# A helical minibinder on the strands of RimM

The starting design was a 66-residue helical minibinder, modelled with three of its helices against a strand-rich face of the ribosome maturation factor RimM from Bacteroidia.

Target sequence: MITKSDLLKIGSLAKPHGVSGEILIRILPELIDHDPDPEFLFLDLHGGLVPFEVQSLRIRNSGDLLVILDRLDSEEKVRKLQGAEIYIDPQEIGEPPANDLFNYAALKGYKVIDSKFGEIGVVKSVAEIKNNPVLELEHQGSEVLIPFHEHFITSVDRKSRTIHLETPEGLIDLYLQ

Starting binder sequence: DVEELFLEILKGLFKEYGSIEKAIEEFYEVVSDKFFKYIGYKGDYEELYEYVVEKFKEELEVELED

Computed backbone of the complex, before any changes:
């Protein structure tokens, strides 16, 4: 059952779009790579998260959404609500594409757990070298660079914000020396 | 909980529309049978509507005493 605390802010109501009844929703940058398919969107009206049924949804090239919402079918109604924050059920945000390299920056803040050494640190940043992301983290005062690909990464858990990895023997030790 | 969620919805509609009757009317429309199914509510829809509307009116009367 969805409660108020279970919803995720995704952006804001920007403006009416054209005369077809579409509404432009400006999406938070960190969510642009997702492919949402919500049944309802929630508008924050003075602290109440009011549900509106999605009649149609398409994604612009920018990643912003063009939606038709039930009962928000006039430019006057939409104009009065410009700036309203928009929330979604997190389960309906969709997953990034299979090659979510474009969203590697979202891994910042994830805990990194090694199969041999346990928790080694938190991702400080993600660099991209020749289309290969590299996790930068600090472990015991030293910088550690870990390639983010299948040879090292065994799983990514978005709910716990945890990356599980299995590095070649000695790689972490080299960084610590 | 669901009652608090719906009460906050109704309060938000009232602040937006400025009319008790309009807010209640819109509340019944946005908290639809489809929305109840969407959130998986298993209780009596009409009882929840009545409870939330009554609670809202009680709170509003306290705020509006003259």
């Amino acid at each position: 059952m969805i409660t108020k605390s279970d919803l995720l802010k995704i952006g804001s109501l920007a403006k009416p779009h054209g005369v077809s009844g579409e509404i432009l929703i400006r999406i938070l940058p960190e969510l642009i790579d997702h492919d949402p398919d919500p049944e309802f969107l929630f508008l924050d009206l003075h602290g109440g998260l009011v549900p509106f049924e999605v009649q149609s949804l398409r994604i612009r090239n920018s990643g912003d959404l063009l939606v038709i919402l039930d009962r928000l079918d006039s430019e006057e109604k939409v104009r009065k609500l410009q700036g309203a924050e928009i929330y979604i059920d997190p389960q309906e945000i969709g997953e990034p594409p299979a090659n979510d390299l474009f969203n590697y920056a979202a891994l910042k803040g994830y805990k990194v757990i090694d199969s041999k050494f346990g928790e080694i640190g938190v991702v400080k940043s993600v660099a991209e070298i020749k289309n290969n992301p590299v996790l930068e983290l600090e472990h015991q005062g030293s910088e550690v660079l870990i390639p983010f690909h299948e040879h090292f990464i065994t799983s990514v858990d978005r709910k716990s914000r945890t990356i599980h990895l299995e590095t070649p023997e000695g790689l972490i030790d080299l960084y610590l020396q | 909980d669901v009652e608090e969620l719906f009460l906050e919805i109704l309060k938000g509609l009232f602040k937006e529309y400025g009319s008790i009757e309009k807010a209640i009317e819109e509340f019944y429309e946005v908290v639809s049978d489809k929305f109840f199914k969407y959130i998986g509510y298993k209780g009596d829809y009409e009882e929840l509507y009545e409870y939330v509307v009554e609670k809202f009116k009680e709170e509003l009367e306290v705020e509006l005493e003259d």

At the centre, binder Ile9, Leu13, Val30 and Phe35 covered a hydrophobic patch formed by target Phe40, Phe42, Val50 and Pro51. Around it, binder Glu26 and Glu29 formed salt bridges with target Arg71, and binder Lys34 with target Glu53. Binder Glu16 and Tyr38 hydrogen-bonded to target His46 and Glu92, respectively.

All structures and outcomes here were computed, not measured, and real binding may differ. Each candidate was made from the reference, meaning the best design so far, and its swaps were kept only if it was predicted to bind better.

## The Arg71 edge and the aromatic patch

The swap p.Glu29Gln likely made the binder neither tighter nor looser than the starting design. On helix 2, the glutamine lost the salt bridge to target Arg71 but still lay against it, suggesting that the charge pairing added little.

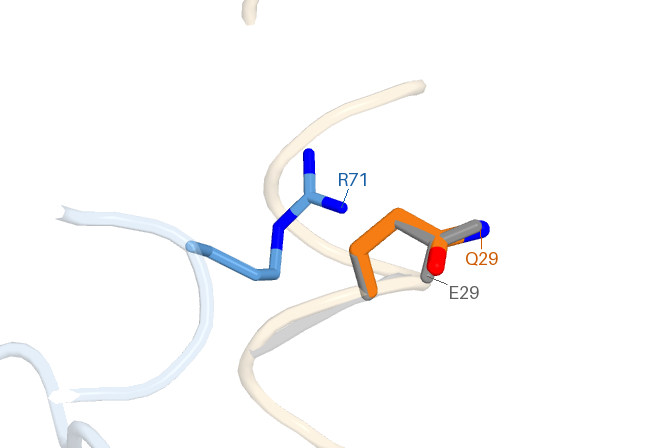
The p.Glu29Gln swap beside target Arg71, with the old side chain gray, the new one orange and the target blue. These views use one predicted model apiece and draw its polar contacts as dashes; the text counts only contacts that most of the models share.

With p.Gly12Met/p.Glu16Gln/p.Phe35Leu/p.Tyr38Ile, binding was expected to fall far below that of the reference. The candidate could not be placed reliably, so its contacts were unknown. It had lost both helix 3 rings that met target Phe40, and gained bulk where binder Gly12 skimmed target Leu45 and His46. Either might have hurt, as might altering the partner of His46.

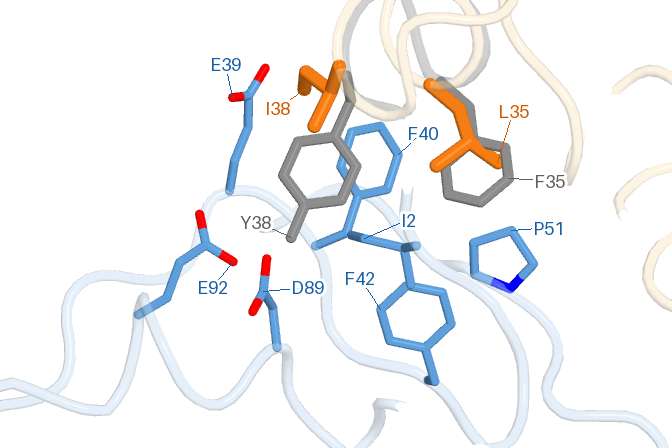
The p.Tyr38Ile and p.Phe35Leu swaps laid onto the earlier pose, near target Phe40, Phe42, Pro51 and Glu92.

The affinity of p.Glu8Gly/p.Glu16Asp/p.Glu29Gln/p.Phe35Tyr was estimated to be lower than the reference's. Binder Tyr35 kept the phenylalanine's hydrophobic partners, while the shorter Asp16 left target His46 and Leu81 for a salt bridge with Lys77 and a backbone hydrogen bond to Lys80. Glycine may also have destabilized helix 1, but no single cause could be isolated.

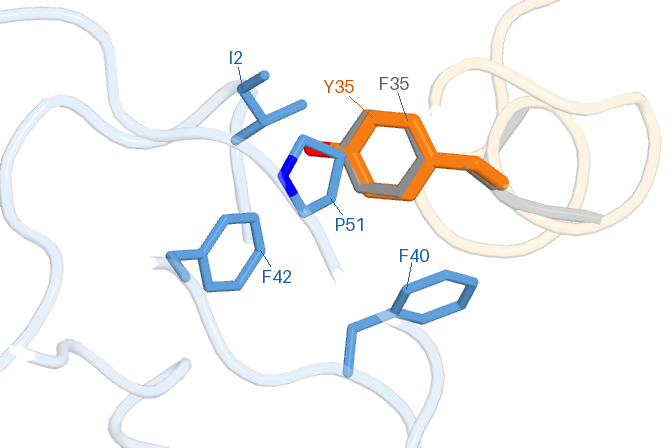
The p.Phe35Tyr swap among target Ile2, Phe40, Phe42 and Pro51.

Following p.Glu26Leu, the target was predicted to be bound better than by the reference. This helix 2 position gave up its salt bridge with target Arg71, and the leucine found no lasting partner. Elsewhere, target Lys80 gained a salt bridge and a backbone hydrogen bond with binder Glu16, and contact with binder Tyr17. The benefit may have been indirect, perhaps through leucine's preference for helices or a slight reseating of the binder. This candidate became the reference.

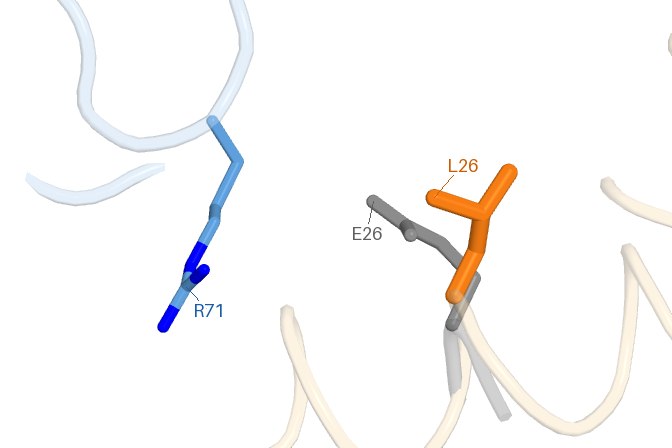
The p.Glu26Leu swap, shown with target Arg71.

## Around Glu53, His46 and Lys80

The next candidate carried p.Lys34Ala, and the predicted outcome was a steep decline in binding. On helix 3, the lysine had rested against target Glu53 and paired with its charge. Alanine is too short and uncharged to do likewise, and no dependable binding mode emerged. Since this swap came alone, it pointed to binder Lys34 as an anchor.

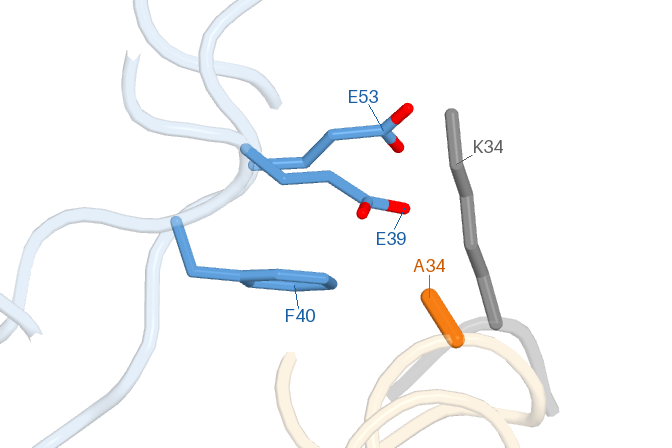
The p.Lys34Ala swap laid onto the earlier pose, with target Glu39, Phe40 and Glu53.

Modelled affinity following p.Glu16Gln/p.Val30Trp/p.Lys34Gln/p.Phe35Ile dropped sharply against the reference. Both glutamines made hydrogen bonds, but the salt bridges to target Lys80 and Glu53 were gone. The bulky binder Trp30 left target Val50 and reached Leu72 and Leu81, while binder Ile35 kept target Pro51 but lost Phe40 and Phe42. Binder Tyr38 also lost its bond to target Glu92. The new contacts apparently could not replace the original fit.

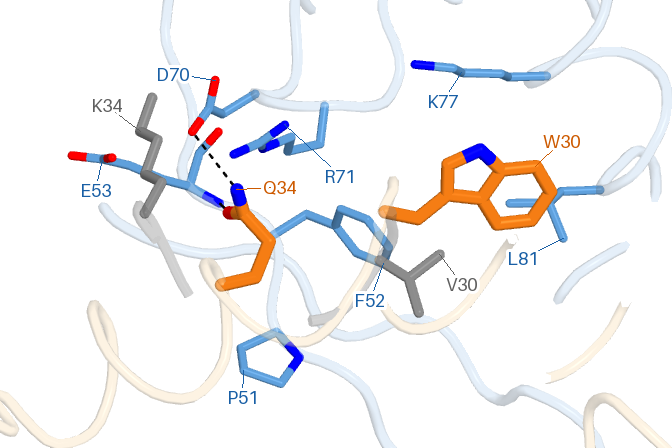
The p.Val30Trp and p.Lys34Gln swaps near target Phe52, Glu53, Asp70 and Leu81, with the old binder laid onto the new pose.

The combination p.Lys15Arg/p.Glu16Tyr/p.Tyr17Phe/p.Glu29Lys likely made a much looser binder than the reference. Binder Arg15 gained a hydrogen bond to the backbone of target His46, but binder Tyr16 lost the glutamate's polar links to target His46 and Lys80, and binder Phe17 disengaged. On helix 2, Lys29 put a positive charge beside target Arg71, so repulsion plausibly compounded those losses.

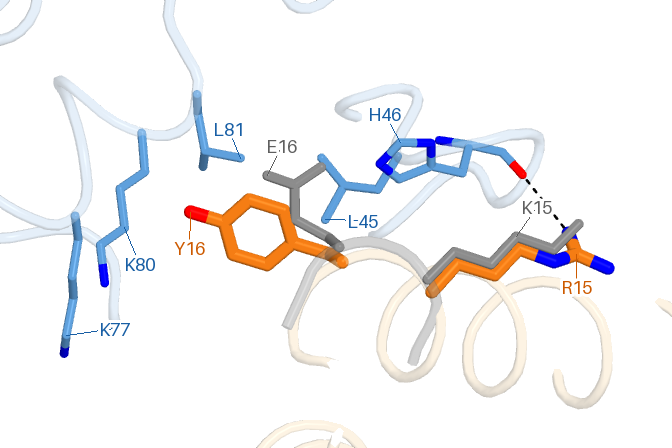
The p.Glu16Tyr and p.Lys15Arg swaps near target His46, Lys80 and Leu81.

With p.Tyr17Phe alone, binding was expected to stay level with the reference. The ring still leaned on target Lys80 without its hydroxyl. Binder Glu16 lost its salt bridge to that lysine, while binder Val30 picked up target Pro51. By itself, then, this swap seemed unlikely to explain the preceding drop.

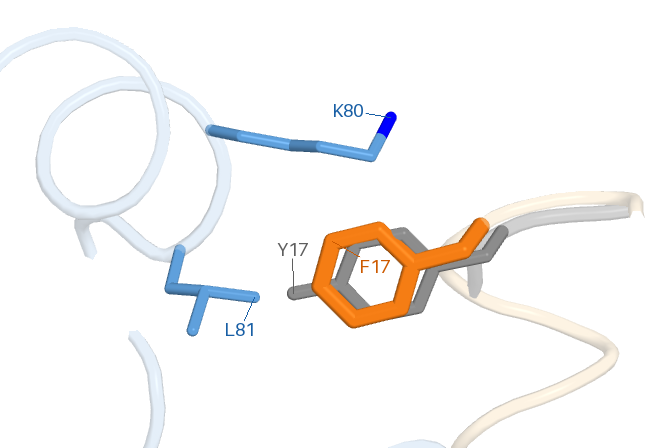
The p.Tyr17Phe swap beside target Lys80 and Leu81.

## The Val50–Pro51 ridge and its borders

The affinity of p.Ile9Phe/p.Lys15Glu/p.Glu16Gln/p.Tyr17Gln was estimated to be far below the reference's. No trustworthy complex was obtained. Phenylalanine may have crowded the place where binder Ile9 met target Val50 and Pro51, while the other swaps rewrote the stretch of helix 1 facing target His46 and Lys80.

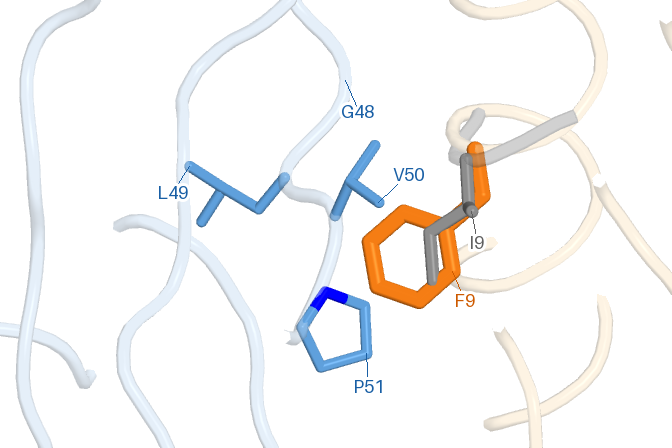
The p.Ile9Phe swap beside target Gly48, Leu49, Val50 and Pro51.

Following p.Asp1Asn/p.Ile9Glu/p.Glu16Leu/p.Val30Ala, the target was predicted to be bound much more weakly than by the reference. The binder's placement was again uncertain. Its Ile9 and Val30 had both covered target Val50, so charging one and shrinking the other probably spoiled that hydrophobic cover. Leucine also lacked the polar group of binder Glu16.

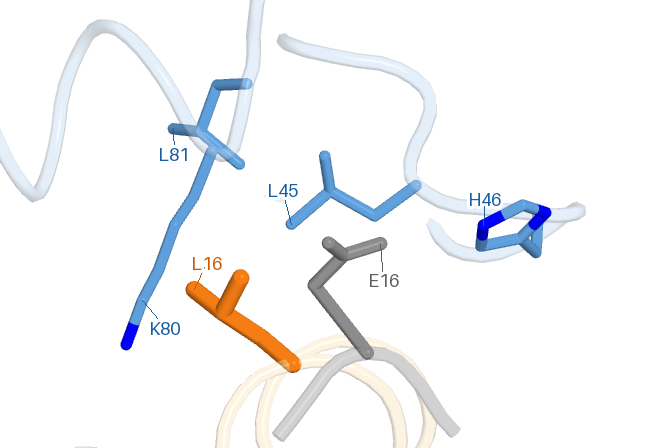
The p.Glu16Leu swap among target Leu45, His46, Lys80 and Leu81.

The swap p.Glu29Gln then returned on the Leu26 background, and the computed outcome was essentially no change in binding. In this reference the glutamate merely rested against target Arg71, which the similarly sized glutamine also did.

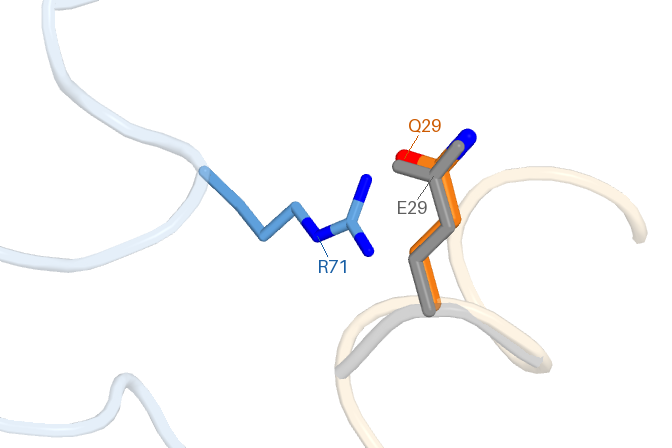
The p.Glu29Gln swap next to target Arg71.

Predicted affinity following p.Glu8Arg/p.Leu13Trp/p.Glu29Asp/p.Phe35Glu fell greatly relative to the reference. With no reliable structure, only the old contacts offered clues. Glutamate at binder position 35 would face target Phe40, Phe42 and Pro51, a costly place to bury a charge, and tryptophan might not fit where binder Leu13 met target Val50.

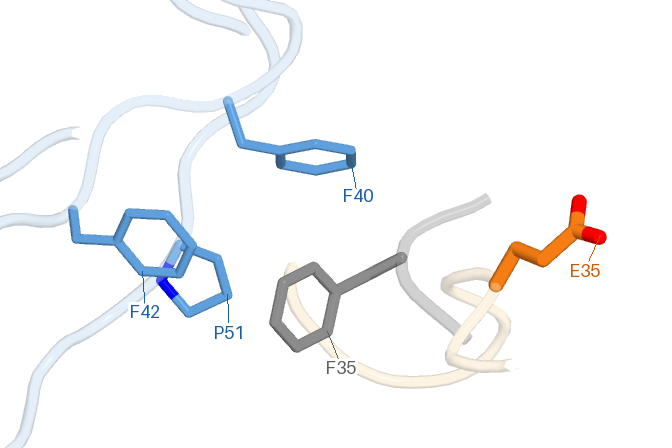
The p.Phe35Glu swap laid onto the earlier pose, against target Phe40, Phe42 and Pro51.

## The acidic rim and the periphery

The set p.Ile9Val/p.Tyr17Phe/p.Glu29Gln/p.Tyr38Arg likely left the binder about as tight as the reference. Binder Arg38 stayed against target Phe40 and formed salt bridges with Glu39, Asp89 and Glu92, and binder Lys34 also paired with target Glu39. However, the smaller binder Val9 lost target Pro51, and binder Glu16 lost its polar links to target Lys80. Gains and losses may have cancelled.

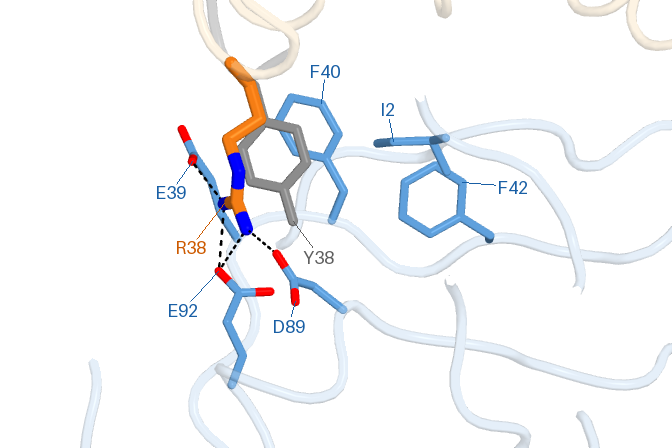
The p.Tyr38Arg swap near target Glu39, Phe40, Asp89 and Glu92.

With p.Leu64Ala, binding was expected to remain near the reference's level. Neither side chain at this helix 4 position engaged the target consistently, so there was presumably little to lose.

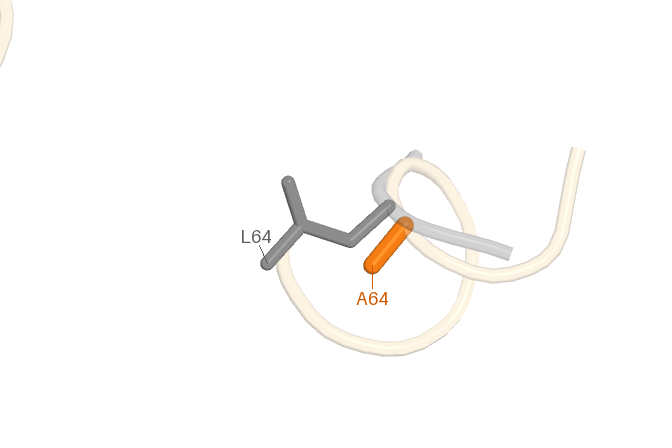
The p.Leu64Ala swap, with no target residue near enough to draw.

The affinity of p.Asp1Glu was estimated to be close to the reference's. At the binder's amino terminus, either acid only grazed target Met1, and the extra length found no new partner.

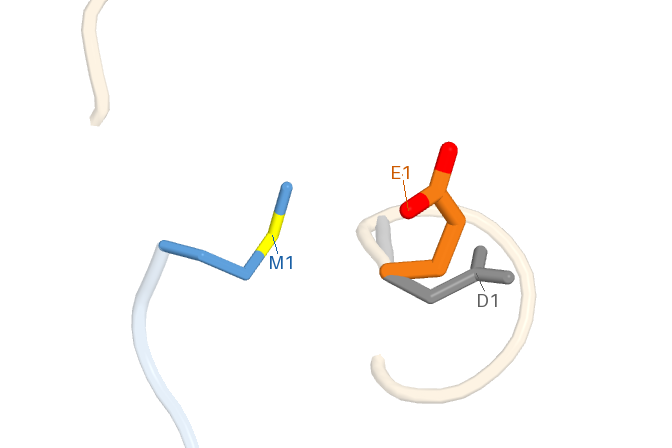
The p.Asp1Glu swap beside target Met1.

## The central strands and the helix 1 face

Following p.Val2Ala/p.Glu29Leu/p.Val30Ala/p.Phe35Lys, the target was predicted to be held far less well than by the reference. The complex could not be modelled with confidence. The alanines trimmed side chains that had touched target Met1, Val50 and Phe52, and lysine brought a charge to the aromatic patch. Candidates with either charge at binder position 35 had now fared badly, though always with other swaps present.

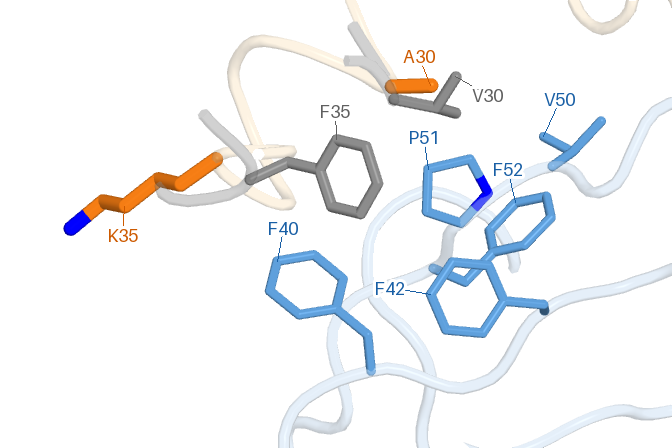
The p.Val30Ala and p.Phe35Lys swaps laid onto the earlier pose, with target Phe40, Phe42, Val50, Pro51 and Phe52.

Another candidate carried p.Leu5Tyr/p.Glu8Gln/p.Glu16Thr/p.Glu29Gln, and the predicted outcome was an improvement in binding. Where binder Leu5 had only brushed target Ile2, the tyrosine lay against Ile2 and Leu49 and hydrogen-bonded to the Leu49 backbone. Binder Thr16 kept only a simple contact with target Lys80, but its neighbour Tyr17 now reached target Lys77 and Leu81 and bonded to the Lys77 backbone. The glutamines changed little, and binder Ile39 lost target Ile2. The two tyrosines plausibly secured both ends of helix 1, although credit could not be divided among the swaps. This candidate became the reference.

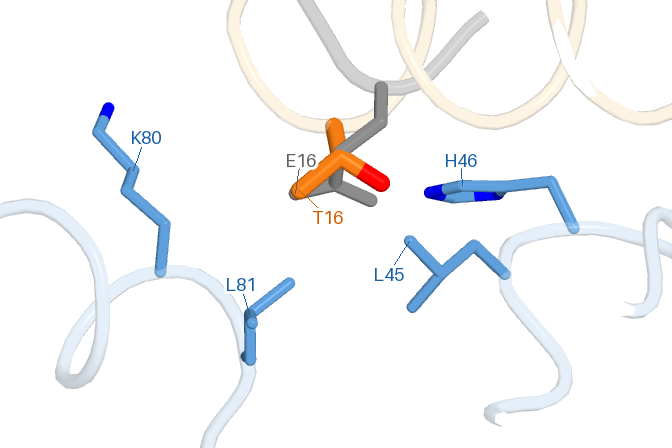
The p.Glu16Thr swap, shown with target Leu45, His46, Lys80 and Leu81.

Computed affinity following p.Val31Ile was maintained relative to the new reference. From the loop after helix 2, isoleucine reached target Pro51 where valine had no regular partner, but the added contact apparently mattered little, and the swap was not kept.

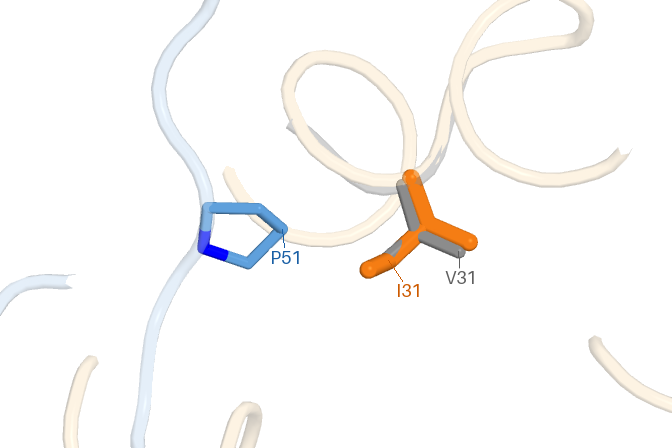
The p.Val31Ile swap beside target Pro51.

## The interface as a whole

The best design overall carried p.Leu5Tyr/p.Glu8Gln/p.Glu16Thr/p.Glu26Leu/p.Glu29Gln. It was predicted to bind better than the start, with a confidently modelled interface.

Final binder sequence: DVEEYFLQILKGLFKTYGSIEKAIELFYQVVSDKFFKYIGYKGDYEELYEYVVEKFKEELEVELED

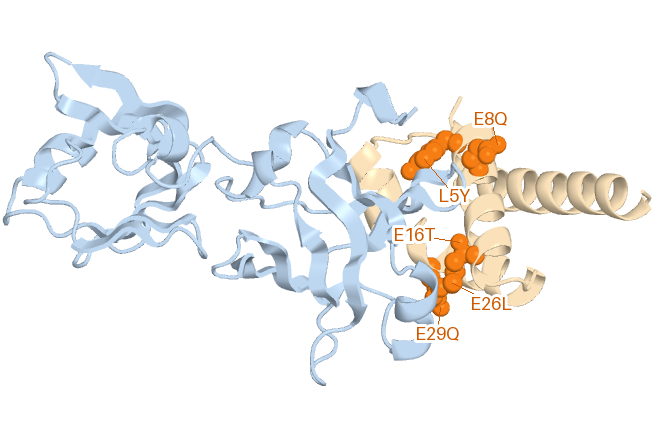
The final complex, with the target pale blue, the binder pale orange and side chains that differ from the start as orange spheres.

The predictions favored a closely fitted hydrophobic centre: medium aliphatic side chains at binder positions 9, 13 and 30 over target Val50, Pro51 and Phe52, and an aromatic ring at binder position 35 against target Phe40, Phe42 and Pro51. Beside that centre, binder Lys34 facing target Glu53 was the clearest single requirement.

Around the edges, they favored binder tyrosines at 5 and 17 that combined ring contact with hydrogen bonds to the target backbone, seen together with threonine at 16. Leucine was preferred to glutamate at 26. Position 29 accepted glutamate or glutamine, and position 38 appeared to suit tyrosine or arginine, both able to touch target Phe40 while reaching the acidic rim.

The predictions argued against removing binder Lys34 and, on evidence from combined swaps only, against charges or large size changes in the hydrophobic centre and a positive charge beside target Arg71.